# A minibinder against phosphoglycolate phosphatase

The starting design is a three-helix, 66-residue minibinder that rests mainly by its second and third helices on phosphoglycolate phosphatase from unclassified Elusimicrobiota. Every structure and binding outcome here is a computational prediction, and none comes from an assay.

Target, possibly one domain of the protein: MKYRLLIFDLDGTLIDSKRDIANAVNHALGLENMPPLDNKLIYSFIGDGMFRLIEKTLSARKESRQVNINRLLKLYVEYYNDHLLDSTLLYPGVREILEHYRKCKKAIVSNKEESSSKKILEKLNMCRHFDIIFGGNSTENRKPDPEPLLKVMEMLNVGPEETIMIGDGINDIIAARLANVKSCIVTHDPEIDMEFLAENKPDFCIDSLIQLKEILYR

Starting binder: MSERRKERLLRLAAEAFRRGAAAFRASRGRSGKSFDSHLIDAAFEVARENGLDEDEQAYLMRLVMD

A model of the two together, with the target as the first chain:
């Protein structure tokens, strides 16, 4: 089936935020007077959402003090959201795949604030690839609600059967399902998380965006 | 986790989002708390009110924040 609209998440899909996440974790630890963790250790905590990230962070510092997970989570999020442009990088192959599909309509639908999403894409010189850039405040509801996907499809006049949602998280899968749109999860990791797939059941799973060439003409 | 539990958590996440968004608007910036801090507080409140276990709370937080 030929798709005419490609909708992308931003973080974890097009951009590699691991360095910025580690910086924000260590900043939050510092505000609580705890020593930093090694970046490789923090990277191993990523993948199951920010709650699990902070939970594992506190477990690694259990001997320090009794720190409320709610408090550390807020410190992390505040810093992360203020430092989105510090270490932002594209995943390998992203520029190539977006150019390959230059004739498709393309949109960003991220839960990150729209202005922040645009600033990141401007810094990376990628805005020209996207017909619409939506953030979490671009519609009344954000993912996992289907509203932003439905709105993009309406604005670009493309139906759900010709649209695919490409992301890395459960909110992408749920929003796509509720919008009657196919979902594709990109892992950026050749080792497949079989529990994630069994729990969330995306329509496609790929380990790099170049592999979109294998699914978009099938 | 069963599909019924996931559906319940999705509804609770929508409530947490609405509650956090409403609290942010009501503060009109006076609280010094960001929108995301309001969402975090609302999600923790909803989790406590509904007796969510650790796995359910983590799933709720992914729906609300990620």
């Amino acid at each position: 089936m030929k798709y005419r609209l490609l909708i992308f998440d931003l973080d974890g899909t097009l951009i590699d935020s691991k360095r910025d996440i580690a910086n924000a974790v260590n900043h939050a630890l510092g505000l609580e007077n705890m020593p930093p963790l090694d970046n490789k250790l923090i990277y191993s905590f990523i993948g199951d959402g920010m709650f699990r990230l902070i939970e594992k962070t506190l477990s690694a510092r259990k001997e320090s003090r009794q720190v409320n997970i709610n408090r550390l989570l807020k410190l992390y999020v505040e810093y992360y959201n203020d430092h989105l442009l510090d270490s932002t990088l594209l995943y390998p192959g992203v520029r190539e795949i977006l150019e390959h599909y230059r004739k498709c309509k393309k949109a960003i639908v991220s839960n990150k604030e729209e202005s922040s999403s645009k600033k990141i894409l401007e810094k990376l010189n990628m805005c020209r690839h996207f017909d619409i850039i939506f953030g979490g405040n671009s519609t009344e509801n954000r993912k996992p609600d289907p509203e932003p996907l439905l709105k993009v499809m309406e604005m670009l006049n493309v139906g759900p059967e010709e649209t695919i949602m490409i992301g890395d998280g459960i909110n992408d899968i749920i929003a796509a399902r509720l919008a009657n749109v196919k979902s594709c999860i990109v892992t950026h990791d050749p080792e497949i998380d079989m529990e994630f797939l069994a729990e969330n059941k995306p329509d496609f799973c790929i380990d790099s965006l170049i592999q979109l060439k294998e699914i978009l003409y099938r | 986790m069963s599909e019924r539990r996931k559906e319940r958590l999705l509804r609770l996440a929508a409530e947490a989002f609405r509650r956090g968004a409403a609290a942010f608007r009501a503060s009109r910036g006076r609280s010094g708390k960001s929108f995301d801090s309001h969402l975090i507080d609302a999600a923790f409140e909803v989790a406590r009110e509904n007796g969510l276990d650790e796995d359910e709370q983590a799933y709720l937080m992914r729906l609300v924040m990620d």

Helix 2 lies along the target helix carrying N70, L73, K74, V77 and E78. Helix 3 covers target F51 and R52 and reaches target I170 and N171, while helix 1 adds contacts with target R142, P144, I174 and E199. Each design below mutates the best design so far, and residues belong to the binder unless labelled as the target's.

## Helix 3, helix 2 and the loop before it

Y59V shrinks a helix 3 tyrosine that rests against target I170. By the model, this design is far less likely to bind, and it is dropped. Valine finds no lasting contact, R62 leaves target I170, and D66 loses its hold on target G49 and M50. The short side chain probably cannot span the gap that the ring fills.

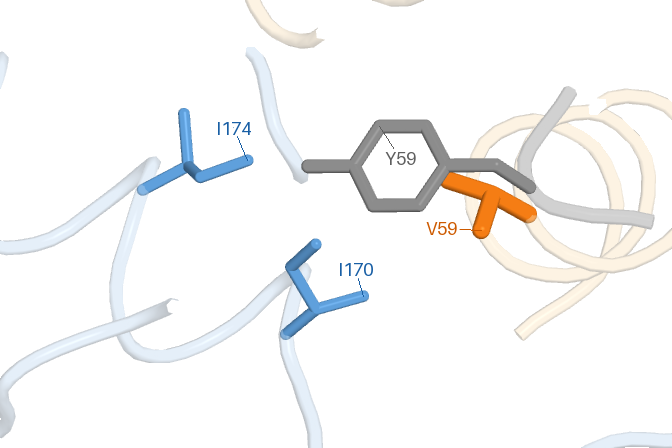
Y59V near target I170 and I174, with the old side chain gray, the new one orange and target residues blue. Dashes in these pictures mark polar contacts in a single prediction; the description keeps to bonds found in a majority of the models.

F44R/L63F changes a helix 2 phenylalanine lying against target F51, I69 and N70, and a helix 3 leucine touching target P144, I170 and N171. Predicted binding becomes far less likely, so the starting design stays. The model cannot place this binder reliably. Either a new charge or extra bulk could be responsible.

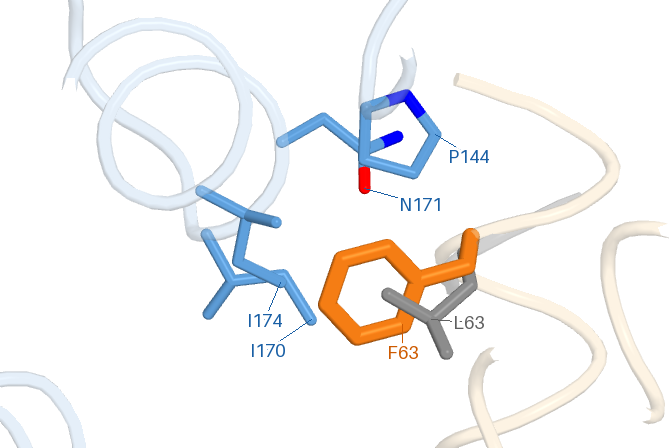
L63F laid onto the earlier pose, beside target P144, I170, N171 and I174.

S34A/D36G alters the entry to helix 2, where S34 hydrogen-bonds to target E78, and D36 touches target V77 and hydrogen-bonds to target N81. The model finds the pair far less likely to bind, and neither mutation is kept. No dependable pose emerges. Both polar side chains are gone, and glycine may loosen the helix, but these effects cannot be separated.

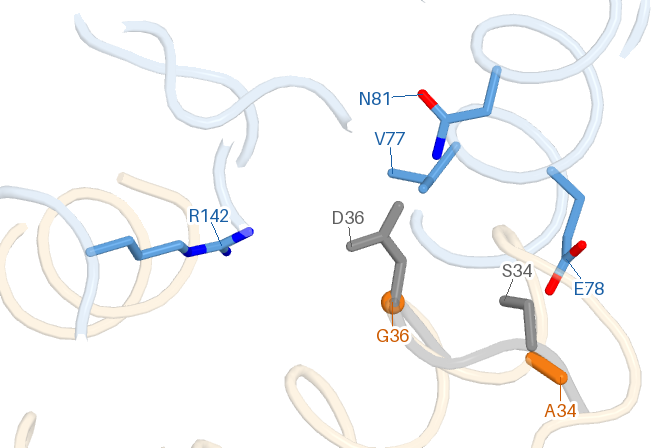
S34A/D36G laid onto the earlier pose, near target V77, E78, N81 and R142.

K33L/A58R replaces a loop lysine close to target K74 and a helix 3 alanine against target F51 and R52. This design is more likely to bind, by the model, and becomes the best design so far. L33 only grazes target E78. R58 keeps alanine's contacts and forms a salt bridge with target E55, though it sits near the positive target R52. E54 is no longer close to target E55, and D55 loses its bridge to target R52. Better charge matching overall may explain the gain, although neither mutation is tested alone.

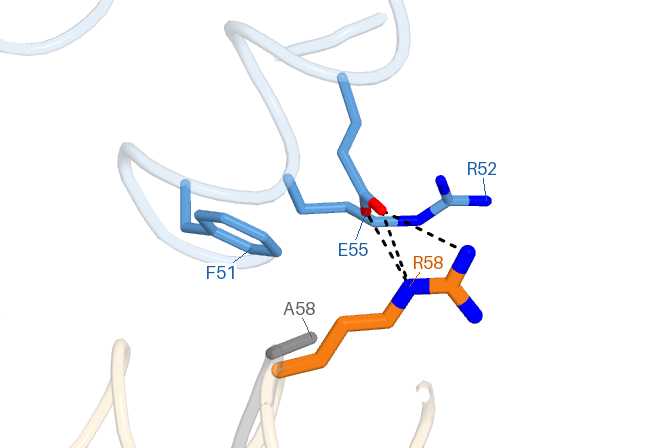
A58R with target F51, R52 and E55.

On that background, L39Q/M61V changes a helix 2 leucine that brushes target R142 and a helix 3 methionine resting on target F51. Binding is far less likely in the model, and the pair is discarded. Both positions keep their partners, while the D36 bridge to target R142 and the D41 hydrogen bond to target N70 disappear. These contacts do not clearly explain so large a drop; valine's poor fit in helices may contribute.

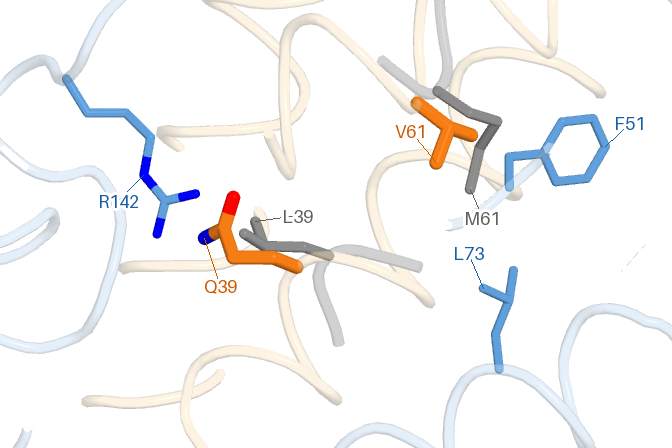
L39Q/M61V with target F51, L73 and R142.

L33P puts proline in place of the loop leucine that grazes target E78. The modelled chance of binding is about the same, so leucine stays. Proline makes the same faint contact, suggesting that little depends on leucine here. The D36 bridge to target R142 goes again, this time without evident cost.

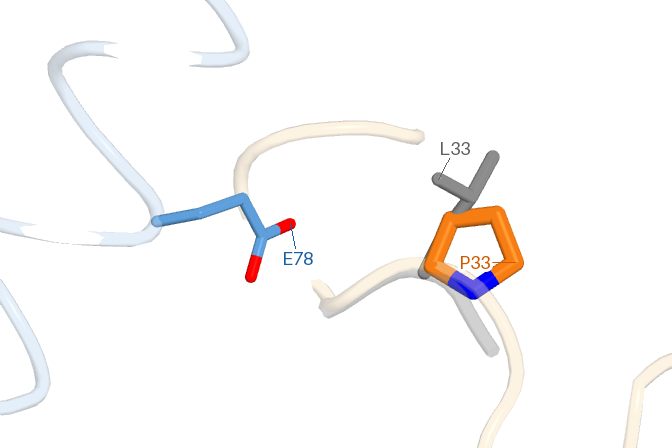
L33P beside target E78.

## Helix 3 at the target loop carrying D48

A26R/R62D changes a helix 1 alanine with no stable target contact, and an arginine that touches target D48 and I170 and hydrogen-bonds to the backbone of target D48. The model rates the design less likely to bind, and it is set aside. R26 finds no partner. D62 retains target I170 and a backbone hydrogen bond to target N171, but loses target D48. An acid plausibly suits that acidic neighbour poorly, though A26R may also matter.

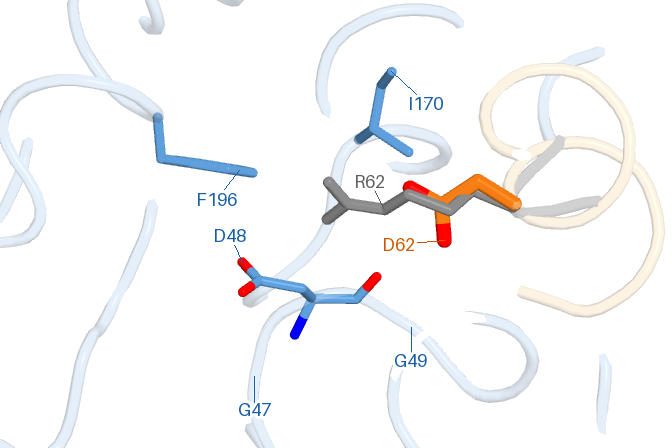
R62D among target G47, D48, G49, I170 and F196.

R62L/L63F replaces the same arginine and the adjacent leucine, which lies on target P144 and I170. The result is less likely to bind, by the model, and is not kept. L62 makes only glancing contacts. F63 spreads onto target I174 but loses the backbone hydrogen bond to target N171, and L10 comes away from target P144 and I174. The ring may crowd out helix 1, or the arginine's contacts may be missed.

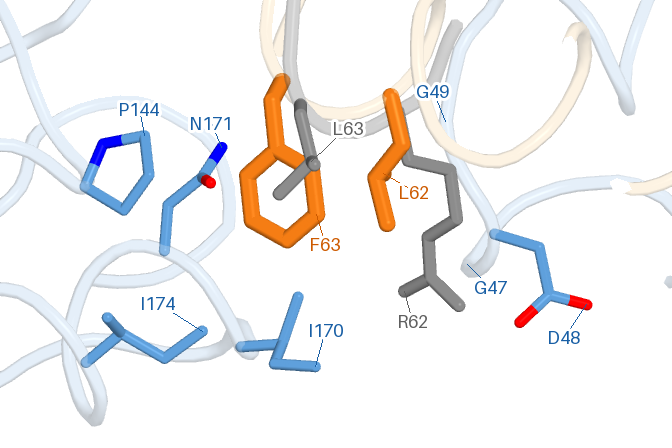
R62L/L63F with target D48, G49, P144, I170, N171 and I174.

## The face of helix 2

F44E puts an acid in place of the phenylalanine against target F51, I69 and N70. The model judges binding more likely, and F44E joins K33L/A58R in the best design so far. E44 touches and hydrogen-bonds to target N70, and the binder shifts. F24 and F35 now reach target E113, and S34 meets target N81, while K6 loses its hydrogen bond to target E199 and L10 leaves target P144 and I174. A polar partner probably suits the asparagine, but the gain may belong as much to the new seating.

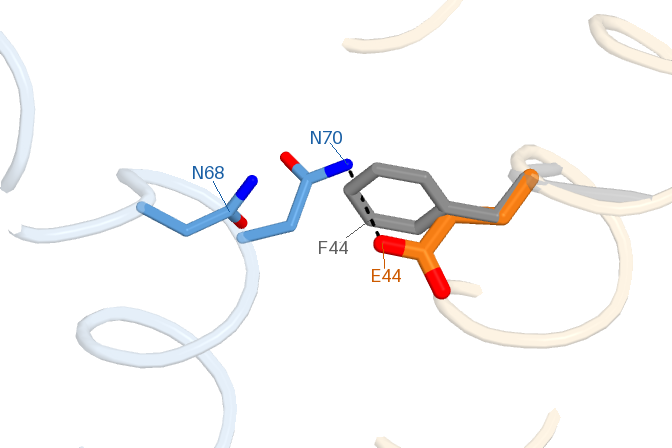
F44E near target N68 and N70, with the old binder laid onto the new pose.

D36P replaces an aspartate that now lies against target M50 and V77. Predicted binding is less likely, so aspartate remains. Proline keeps only target V77, and neighbouring F35 slips off target G136. The rigid ring may disturb how the start of the helix meets the target.

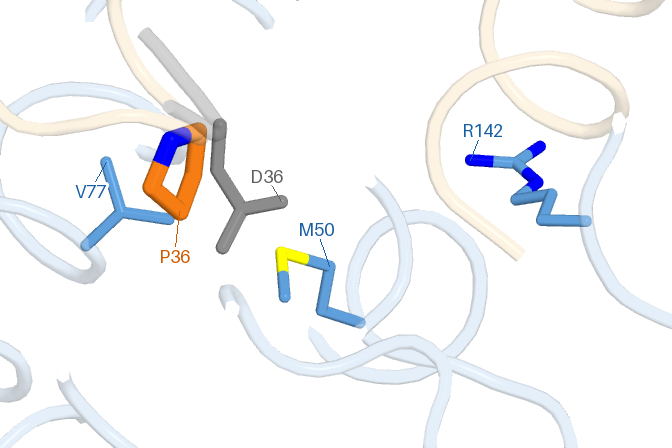
D36P with target M50, V77 and R142.

F35S removes the ring lying across target E113, G136 and N137. By the model, the design is far less likely to bind, and F35 is retained. Serine merely brushes target E113, and F24, S34 and D36 also lose contacts. The phenylalanine seems to anchor this region, a reminder that polar loops can offer good surfaces for an aromatic ring.

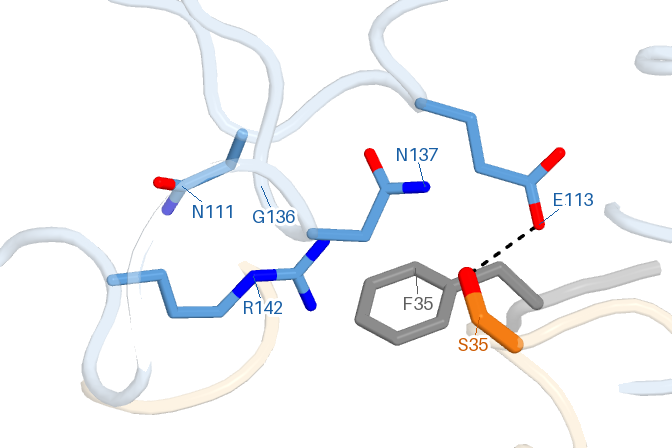
F35S beside target N111, E113, G136, N137 and R142.

## The target helices carrying E55 and K74, and their surroundings

R58K exchanges the arginine bridging to target E55 for another positive residue. The model sees binding as about equally likely, and arginine stays. Lysine rests on target F51 instead of forming the bridge, which suggests that the bridge is dispensable in this pose.

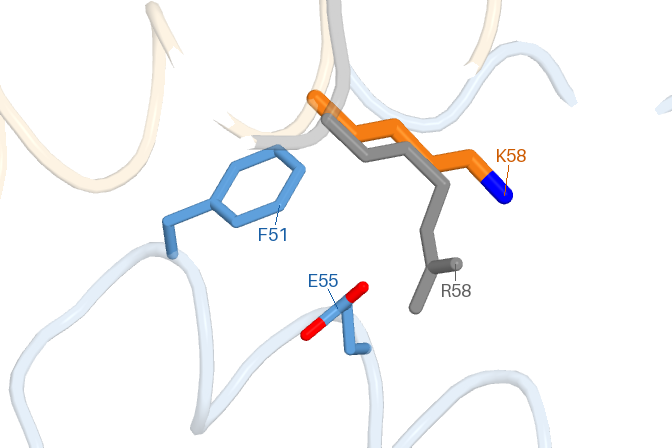
R58K with target F51 and E55.

S37G removes a helix 2 serine that hydrogen-bonds to target E78. The predicted likelihood of binding hardly moves, and serine is kept. Glycine only skims target V77 and E78, but I40 gains target V77 and E44 bridges to target K74, perhaps making up for the lost bond.

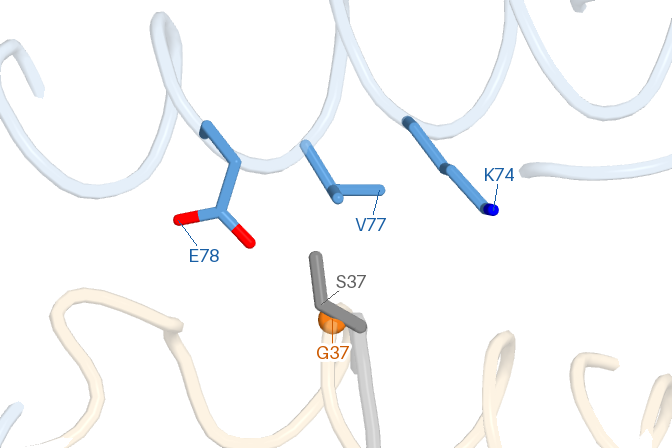
S37G near target K74, V77 and E78.

I40R replaces the helix 2 isoleucine nestled against target L73 and K74. This design is far less likely to bind, according to the model, and is rejected. With no trustworthy pose, there are no new contacts to read. A long, positive side chain probably fits this nonpolar contact badly and may be repelled by target K74.

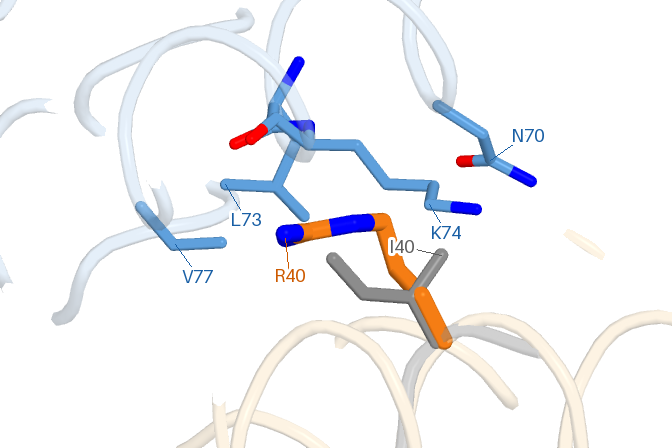
I40R laid onto the earlier pose, with target N70, L73, K74 and V77.

R28H changes an arginine in the loop after helix 1 that has no lasting target contact. Modelled binding is about as likely as before, so R28 stays. Histidine finds no steady partner either, as expected for a position outside the interface.

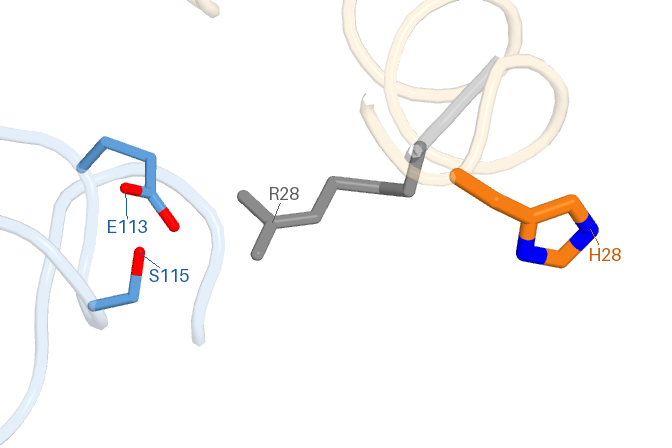
R28H with target E113 and S115.

D41L removes the helix 2 aspartate that forms a salt bridge with target K74. The model finds little difference in the chance of binding, and aspartate is retained. Leucine scarcely reaches the lysine, but E44 takes over the bridge, so one acid appears able to cover for the other.

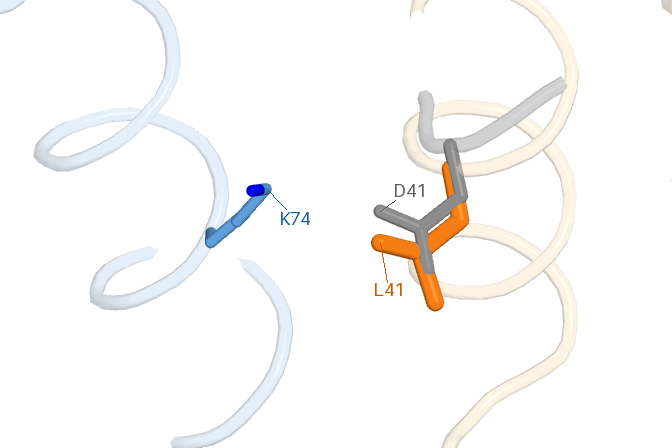
D41L beside target K74.

R62H replaces an arginine that, since the shift, rests on target F51 and the like-charged target R52. The design is about as likely to bind, by the model, and is not carried forward. Histidine touches and hydrogen-bonds to target R52 but leaves target F51, possibly an even trade. The earlier replacements here came with second mutations and a different pose, so they are not directly comparable.

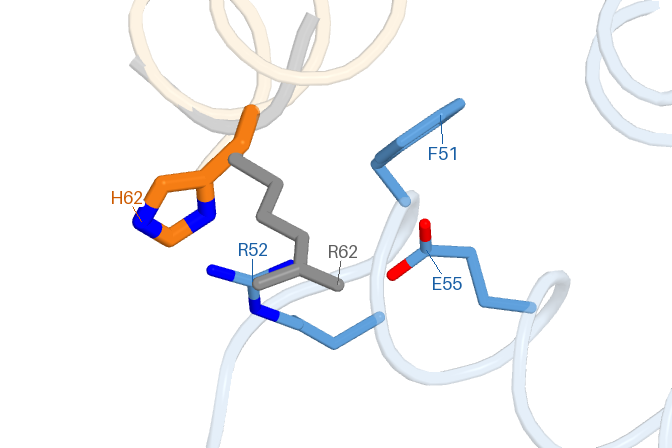
R62H with target F51, R52 and E55.

## The whole interface

The best design overall carries K33L/F44E/A58R. By the model, it is far more likely to bind than the starting design, and its interface is predicted with confidence.

Final binder: MSERRKERLLRLAAEAFRRGAAAFRASRGRSGLSFDSHLIDAAEEVARENGLDEDEQRYLMRLVMD

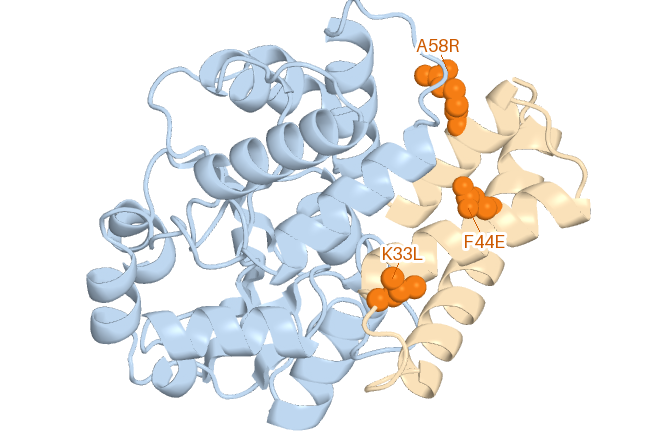
The final complex, with the target pale blue, the binder pale orange and the K33L/F44E/A58R side chains as orange spheres.

The predictions favor a binder anchored by helix 2: an aromatic ring at 35 across target E113, G136 and N137, a hydrophobic side chain at 40 against target L73 and K74, and glutamate at 44 for target N70. They also favor an uncharged residue at 33 together with arginine or lysine at 58. On helix 3 and its tail, M61, M65 and D66 cover the target's G49 to R52 stretch, although none is tested alone.

Positions 28, 37, 41 and 62 each tolerate the substitution tried in the final pose, so an individual hydrogen bond or salt bridge need not be essential. The predictions argue against serine at 35, proline at 36, arginine at 40 and, in the starting pose, valine at 59. The unfavorable pairs F44R/L63F, S34A/D36G, L39Q/M61V, A26R/R62D and R62L/L63F are also best avoided, though none shows which of its mutations is responsible.